Here is our target, a Sel1 repeat protein from Eubacteriales: MPRKKQSEIEMLEQEVKRGNIHALYNIGFMYLVGEDVEKDEAKAVQYFKKGCTHQDGRCMQALAMCYRYGDGVEQDESRTLYWLKAGAKIEDPGCMYHYALALLEKDDQSEEAIALMKAAAGKKNKDARTWLKQHGYQQPSLWQRLGGKRT

And here is the 93-residue minibinder we start from: MTLEEVNKELEKLLAQLKALDPASLAAEGGGKISQEAKDKAAKIAKAFEEVREENVAAQSKLLKKNLPIDREIYLAIAGNPFRIEKFLRVLNQ

Folding the sequences together gives this model.
Amino acid sequence: MPRKKQSEIEMLEQEVKRGNIHALYNIGFMYLVGEDVEKDEAKAVQYFKKGCTHQDGRCMQALAMCYRYGDGVEQDESRTLYWLKAGAKIEDPGCMYHYALALLEKDDQSEEAIALMKAAAGKKNKDARTWLKQHGYQQPSLWQRLGGKRT
Amino acid sequence: MTLEEVNKELEKLLAQLKALDPASLAAEGGGKISQEAKDKAAKIAKAFEEVREENVAAQSKLLKKNLPIDREIYLAIAGNPFRIEKFLRVLNQ
């Protein structure tokens, strides 16, 4: 057999053993979608849960979505919201964005959701920034605020 | 662009990045990735970010119509930054 390159999974698992707990999200996502490995949603959830114990906001977001869609776990919207809210509390910009989206699905006028979008944009979440722009919350550029030329 | 059209373009851009094999490019350049290859990768990464902004805009329009976020749409959005991050990590070695 031709010699196979060391897989991305193998390199990431070595990073975890070396203390790089942020690799847990990447491993979990590869199993979730079957990238470079056989798809295994239950194993993906195990990696995301381990990342959550280390306060990894991307793992909290991913675990929440596994509960939302029933990927590797039984579908559970209460646990979806729990993990999105938990990630938002530790100021993970992705969880702030997705928690805001979840609030807007229930109440399209949610002031909490709009505040979360602004907070996520302030932490440089590009998706929240674009959302705010599309909904009229982005401040115009300095030249736009000065009205260009007064004519 | 519709969300479906945006996701199709994101898949195309990811395929282009996967076709740029950093190990093979480094072997061709004597262990170093050429500036031409780096410029091509940067151009693709920039195009990906522009289409990602269109993806968020399309998603925002869908939510304005009070539609739930589809699983396949979520996975496409979440997976594309992961794949770009993976590729850029290898380029920075």

The target site is mostly helical. It offers hydrophobic and aromatic side chains such as Phe29, Met65, Tyr69, Leu101 and Trp131, interspersed with polar ones such as Asn26, Gln61 and His135, and charged ones such as Glu41, Arg58, Lys126 and Asp127. Every structure and outcome you will see is computed, and nothing has been measured.

The starting design is our first running best, although the prediction cannot place it reliably on the target. We begin with A78T, in the binder's fourth helix, and this variant is predicted to be a poorer binder. Threonine branches close to the backbone and suits a helix less well than alanine. That may matter, but neither design has a trustworthy pose to check.

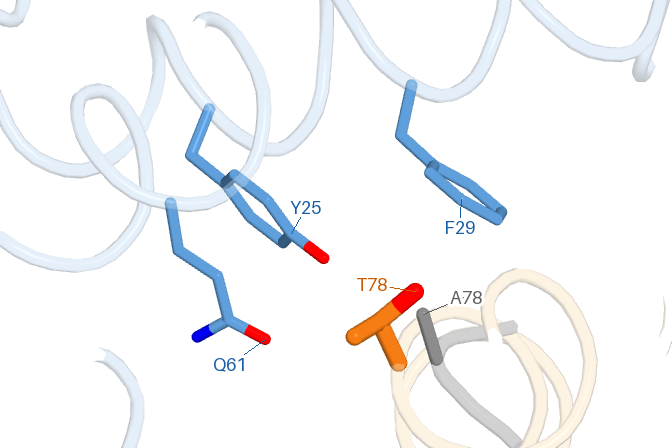
A78T near the target's Tyr25, Phe29 and Gln61, with the old side chain in gray, the new one in orange and target residues in blue. Throughout, dashed lines are the polar contacts of just the one model drawn; a bond that most other predictions lack is treated as absent in the text.

With F82Y, a turn along the same helix, the binder is expected to bind about as tightly as the start. Adding a hydroxyl to the ring leaves the placement unresolved, and we keep Phe82.

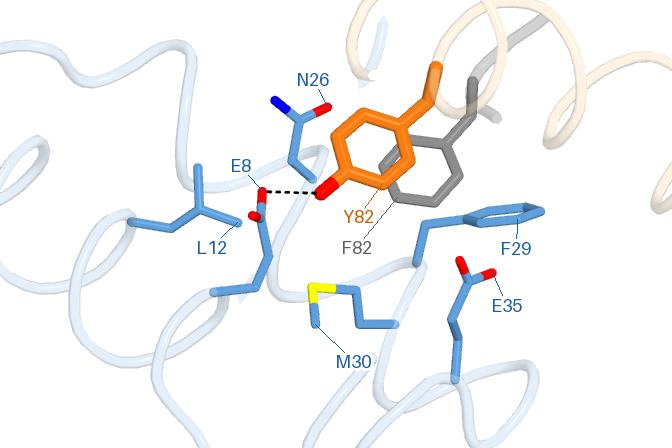
F82Y, with target residues including Asn26, Phe29 and Met30.

Next comes S60K, in the third helix, and the predicted outlook is negative. A small polar side chain becomes long and positively charged. Either change could be unwelcome, and the pose is too uncertain to say which.

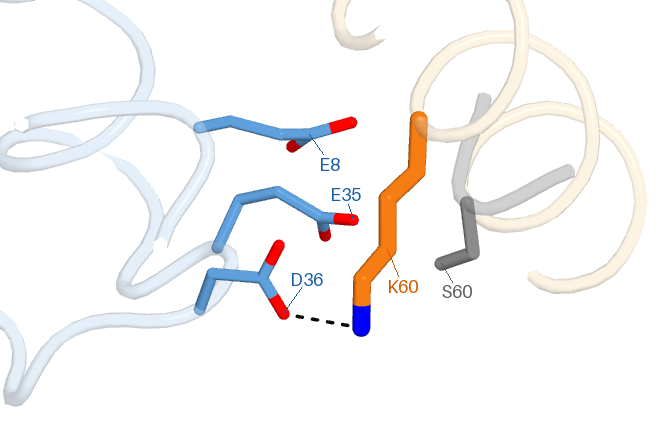
S60K with the target's Glu8, Glu35 and Asp36, the old binder overlaid on the new pose.

The E53A mutation, also in the third helix, leaves predicted affinity roughly unchanged. Removing the acid makes little difference to a binder that has yet to settle, so Glu53 stays.

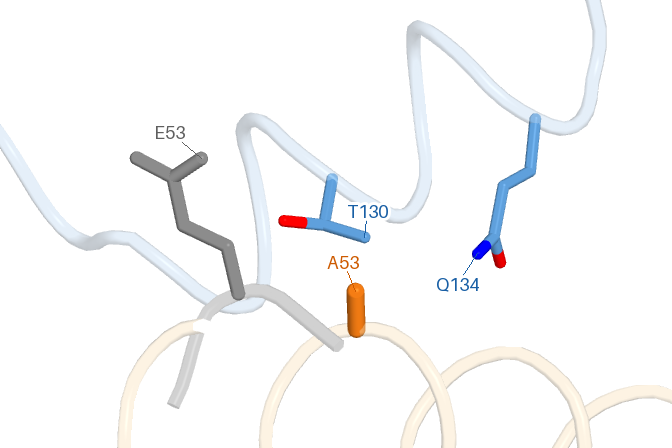
E53A beside the target's Thr130 and Gln134.

Back in the fourth helix we try R71L, and the computed verdict is detrimental. Leucine gives up arginine's charge and hydrogen bonding, though we have no dependable contacts to tie to the loss.

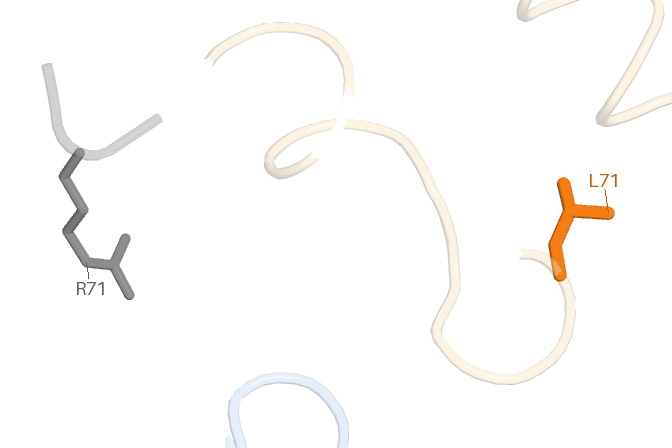
R71L, the old binder overlaid on the new pose, with no target residue near enough to draw.

Variant Y74K, one turn further on, is modelled as a weaker binder than the start. A broad aromatic ring gives way to a flexible, charged chain, and the binder's position remains in doubt.

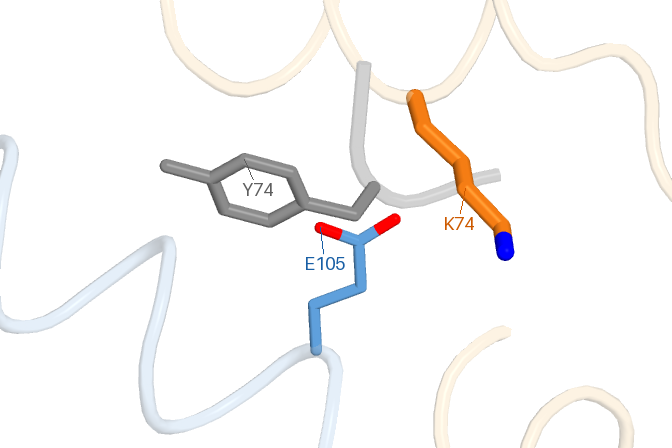
Y74K with the target's Glu105, the old binder overlaid on the new pose.

With R71Q, the binder is expected to bind less tightly, again without a reliable pose. Glutamine is polar and still does not substitute. Taken with leucine, this suggests that arginine's charge or reach matters.

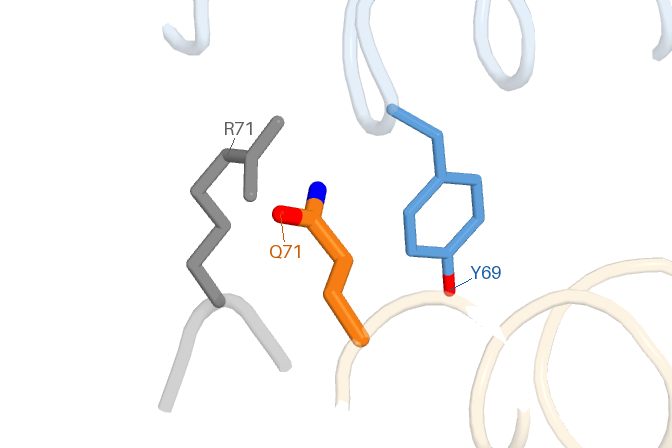
R71Q with the target's Tyr69, the old binder overlaid on the new pose.

For Y74Q, the predicted outlook is negative. There are no firm contacts to read, but both lysine and glutamine lack the ring, which may be what this position needs. The starting design is still the running best.

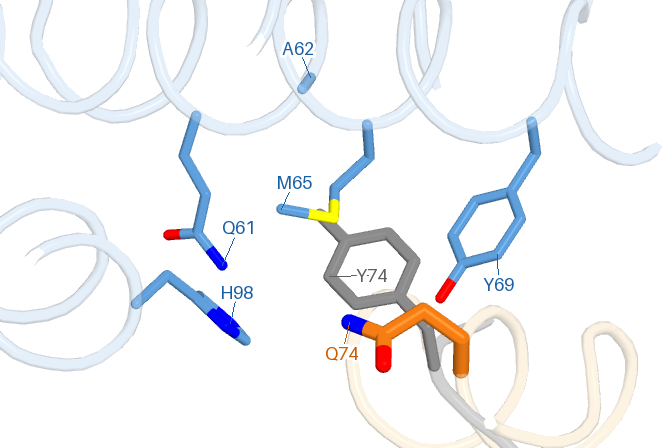
Y74Q among the target's Gln61, Ala62, Met65, Tyr69 and His98.

The F82M mutation raises predicted affinity. The binder now takes a credible pose, with Met82 resting against the target's Asn26. Phenylalanine and tyrosine both carry rigid rings, so perhaps a slimmer, flexible side chain fits this surface more easily. We carry F82M forward.

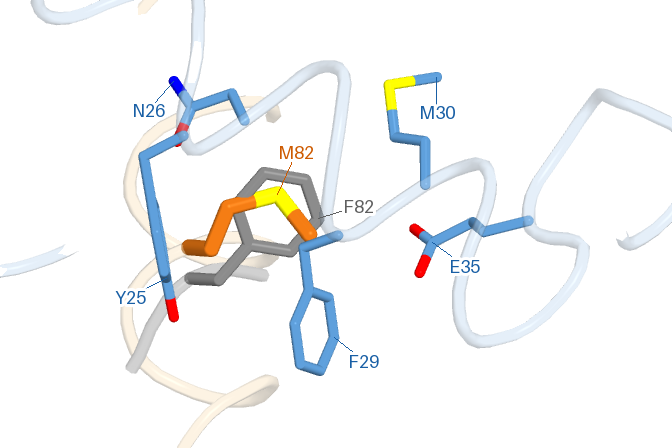
F82M with the target's Tyr25, Asn26, Phe29, Met30 and Glu35.

On that background we try S60D, and the computed verdict is beneficial. Ser60 only grazes the target's Trp131, Gln134 and His135, whereas Asp60 makes a hydrogen bond to His135. Elsewhere, the binder's Tyr74 gains a hydrogen bond and packing with the target's Gln61.

A short carboxylate is a good partner for histidine. That would also fit the earlier result with lysine, although that round had no settled pose. S60D joins F82M in the running best.

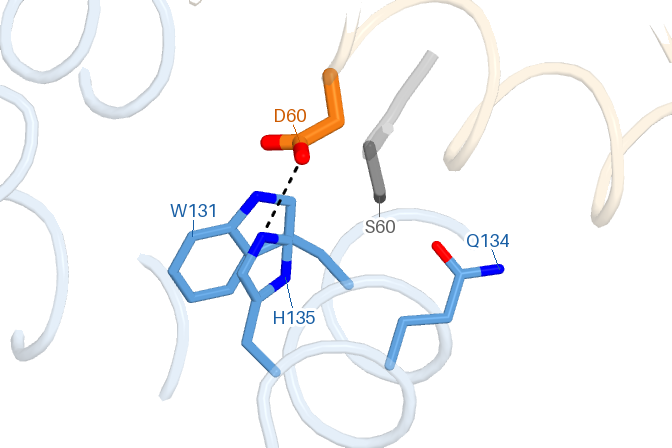
S60D beside the target's Trp131, Gln134 and His135.

Variant E49D, in the third helix, is predicted to be a poorer binder than the running best. Glu49 forms a salt bridge with the target's Lys126. Asp49 keeps that bridge and adds packing on the lysine, while the binder's Gln59 gains a hydrogen bond to the target's Tyr97.

So the contacts do not explain the decline. Aspartate's lower preference for helices is one possible cost. We keep Glu49.

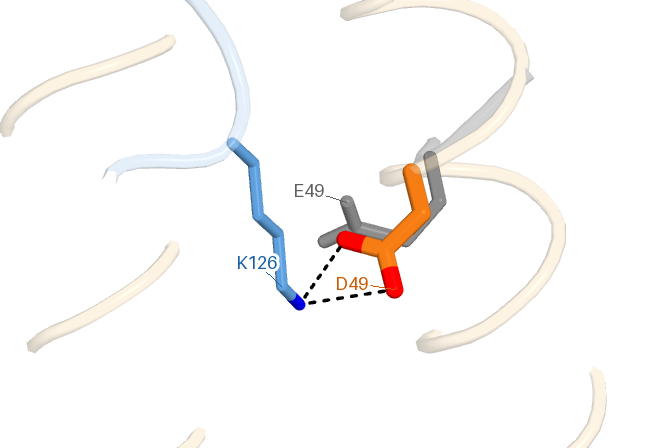
E49D next to the target's Lys126.

Now we return to A78T, this time on top of F82M and S60D, and the binder is expected to bind far less tightly. Ala78 lies against the target's Phe29, and with threonine the whole pose becomes unreliable. A snug spot against an aromatic ring plausibly has no room for a branched, polar side chain. Threonine has now lost in both backgrounds.

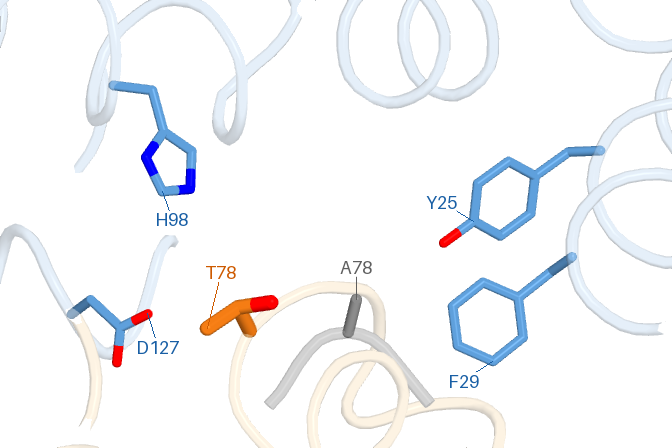
A78T with the target's Tyr25, Phe29, His98 and Asp127, the variant overlaid on the earlier design's pose.

For E53D, the predicted outlook is strongly negative. Glu53 leans on the target's Thr130 and has a backbone hydrogen bond with the target's Gln134. With aspartate, the binder can no longer be placed with confidence.

The charge is unchanged, so I would suspect shorter reach or a less stable helix. Recall that alanine, shorter still but comfortable in helices, was neutral. That leans toward the helix explanation, though only weakly, since that round had no pose to lose.

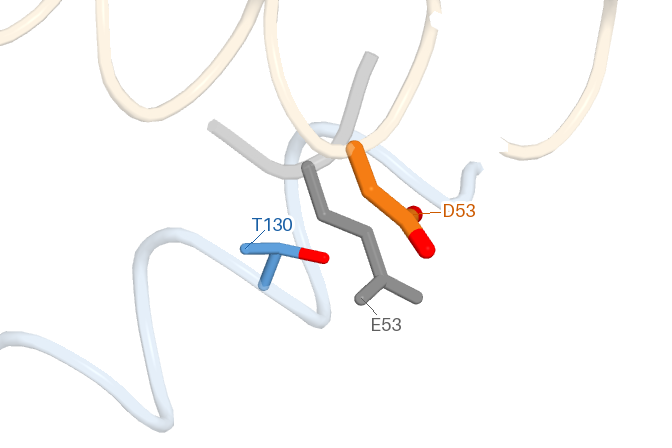
E53D beside the target's Thr130.

The V56Y mutation, in the same helix, lowers predicted affinity. Val56 nestles against the target's Asp127, Thr130 and Trp131. Tyr56 still touches the first two and adds a hydrogen bond to Asp127, but it gives up Trp131.

The effects spread. The binder's Arg52 and Leu63 lose their packing on the target's Asp127 and Glu105, respectively, and its Tyr74 loses the hydrogen bond to the target's Gln61. The large ring probably nudges the binder out of position, costing more than the new bond returns. Val56 stays.

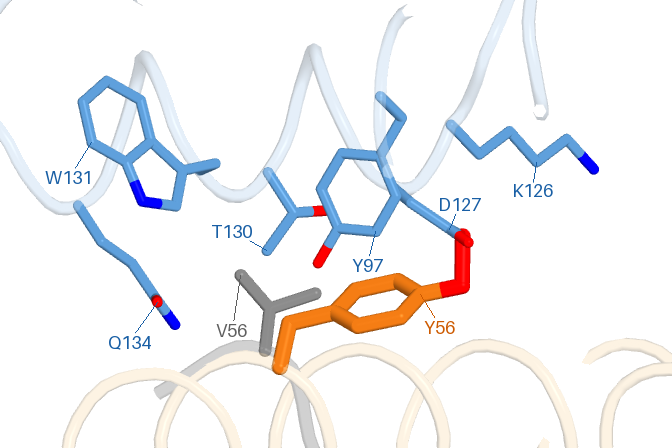
V56Y with target residues including Asp127, Thr130 and Trp131.

We turn to P81Q, in the fourth helix, and the computed verdict is strongly beneficial. Neither proline nor glutamine makes a lasting contact with the target here. Instead, the binder's Glu85 gains a salt bridge with the target's Arg58, and the binder's Ile69 replaces Leu63 against the target's Leu101.

The effect therefore looks indirect. Proline constrains the backbone and lacks an amide hydrogen, so removing it may let this helix sit better on the target. We keep P81Q.

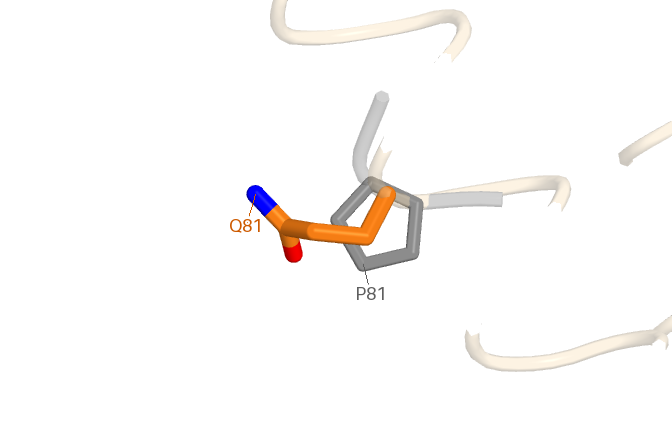
P81Q, with no target residue near enough to draw.

That gives us the best design overall, carrying S60D, P81Q and F82M, with a confidently modelled interface and far better predicted binding than the start: MTLEEVNKELEKLLAQLKALDPASLAAEGGGKISQEAKDKAAKIAKAFEEVREENVAAQDKLLKKNLPIDREIYLAIAGNQMRIEKFLRVLNQ

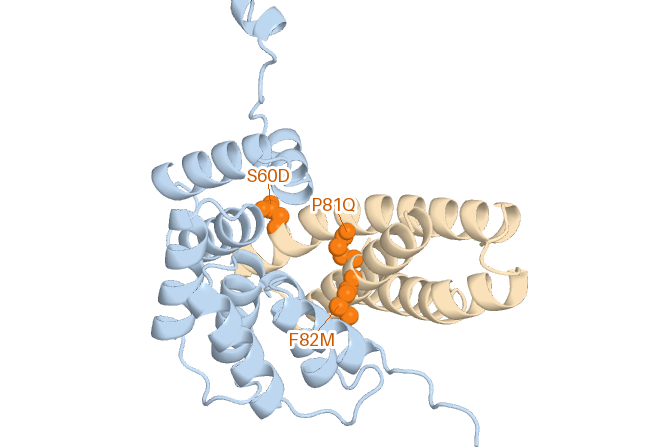
The final complex, with the target in pale blue, the binder in pale orange and the side chains that differ from the start as orange spheres.

So what does this target want? The predictions favor a binder that engages it through two helices. On the third helix, they favor compact Val56 against the target's Thr130 and Trp131, a short acid at 60 for the target's His135, and glutamates at 49 and 53, meeting the target's Lys126 and Thr130.

On the fourth helix, they favor small Ala78 and flexible Met82 against the target's Phe29, and aromatic Tyr74 against its Gln61, Met65 and His98. They also favor Arg71, which forms salt bridges with the target's Glu41 and Asp71 despite the like charge of its Lys39 nearby. Position 81 does better with glutamine than proline, apparently for the backbone's sake.

Other contacts appear in the model but were never tested by mutation. The binder's Leu75 covers the target's Leu32 and Val33, and its Ile69 meets the target's Leu101. The binder's Arg52, Arg83, Glu85 and Lys86 pair with the target's Asp127, Glu35, Arg58 and Glu8, respectively.

Finally, the predictions argue against shortening the binder's Glu49 or Glu53 to aspartate, adding bulk at 56 or 78, putting lysine at 60, keeping a ring at 82, or giving up the charge at 71 or the ring at 74.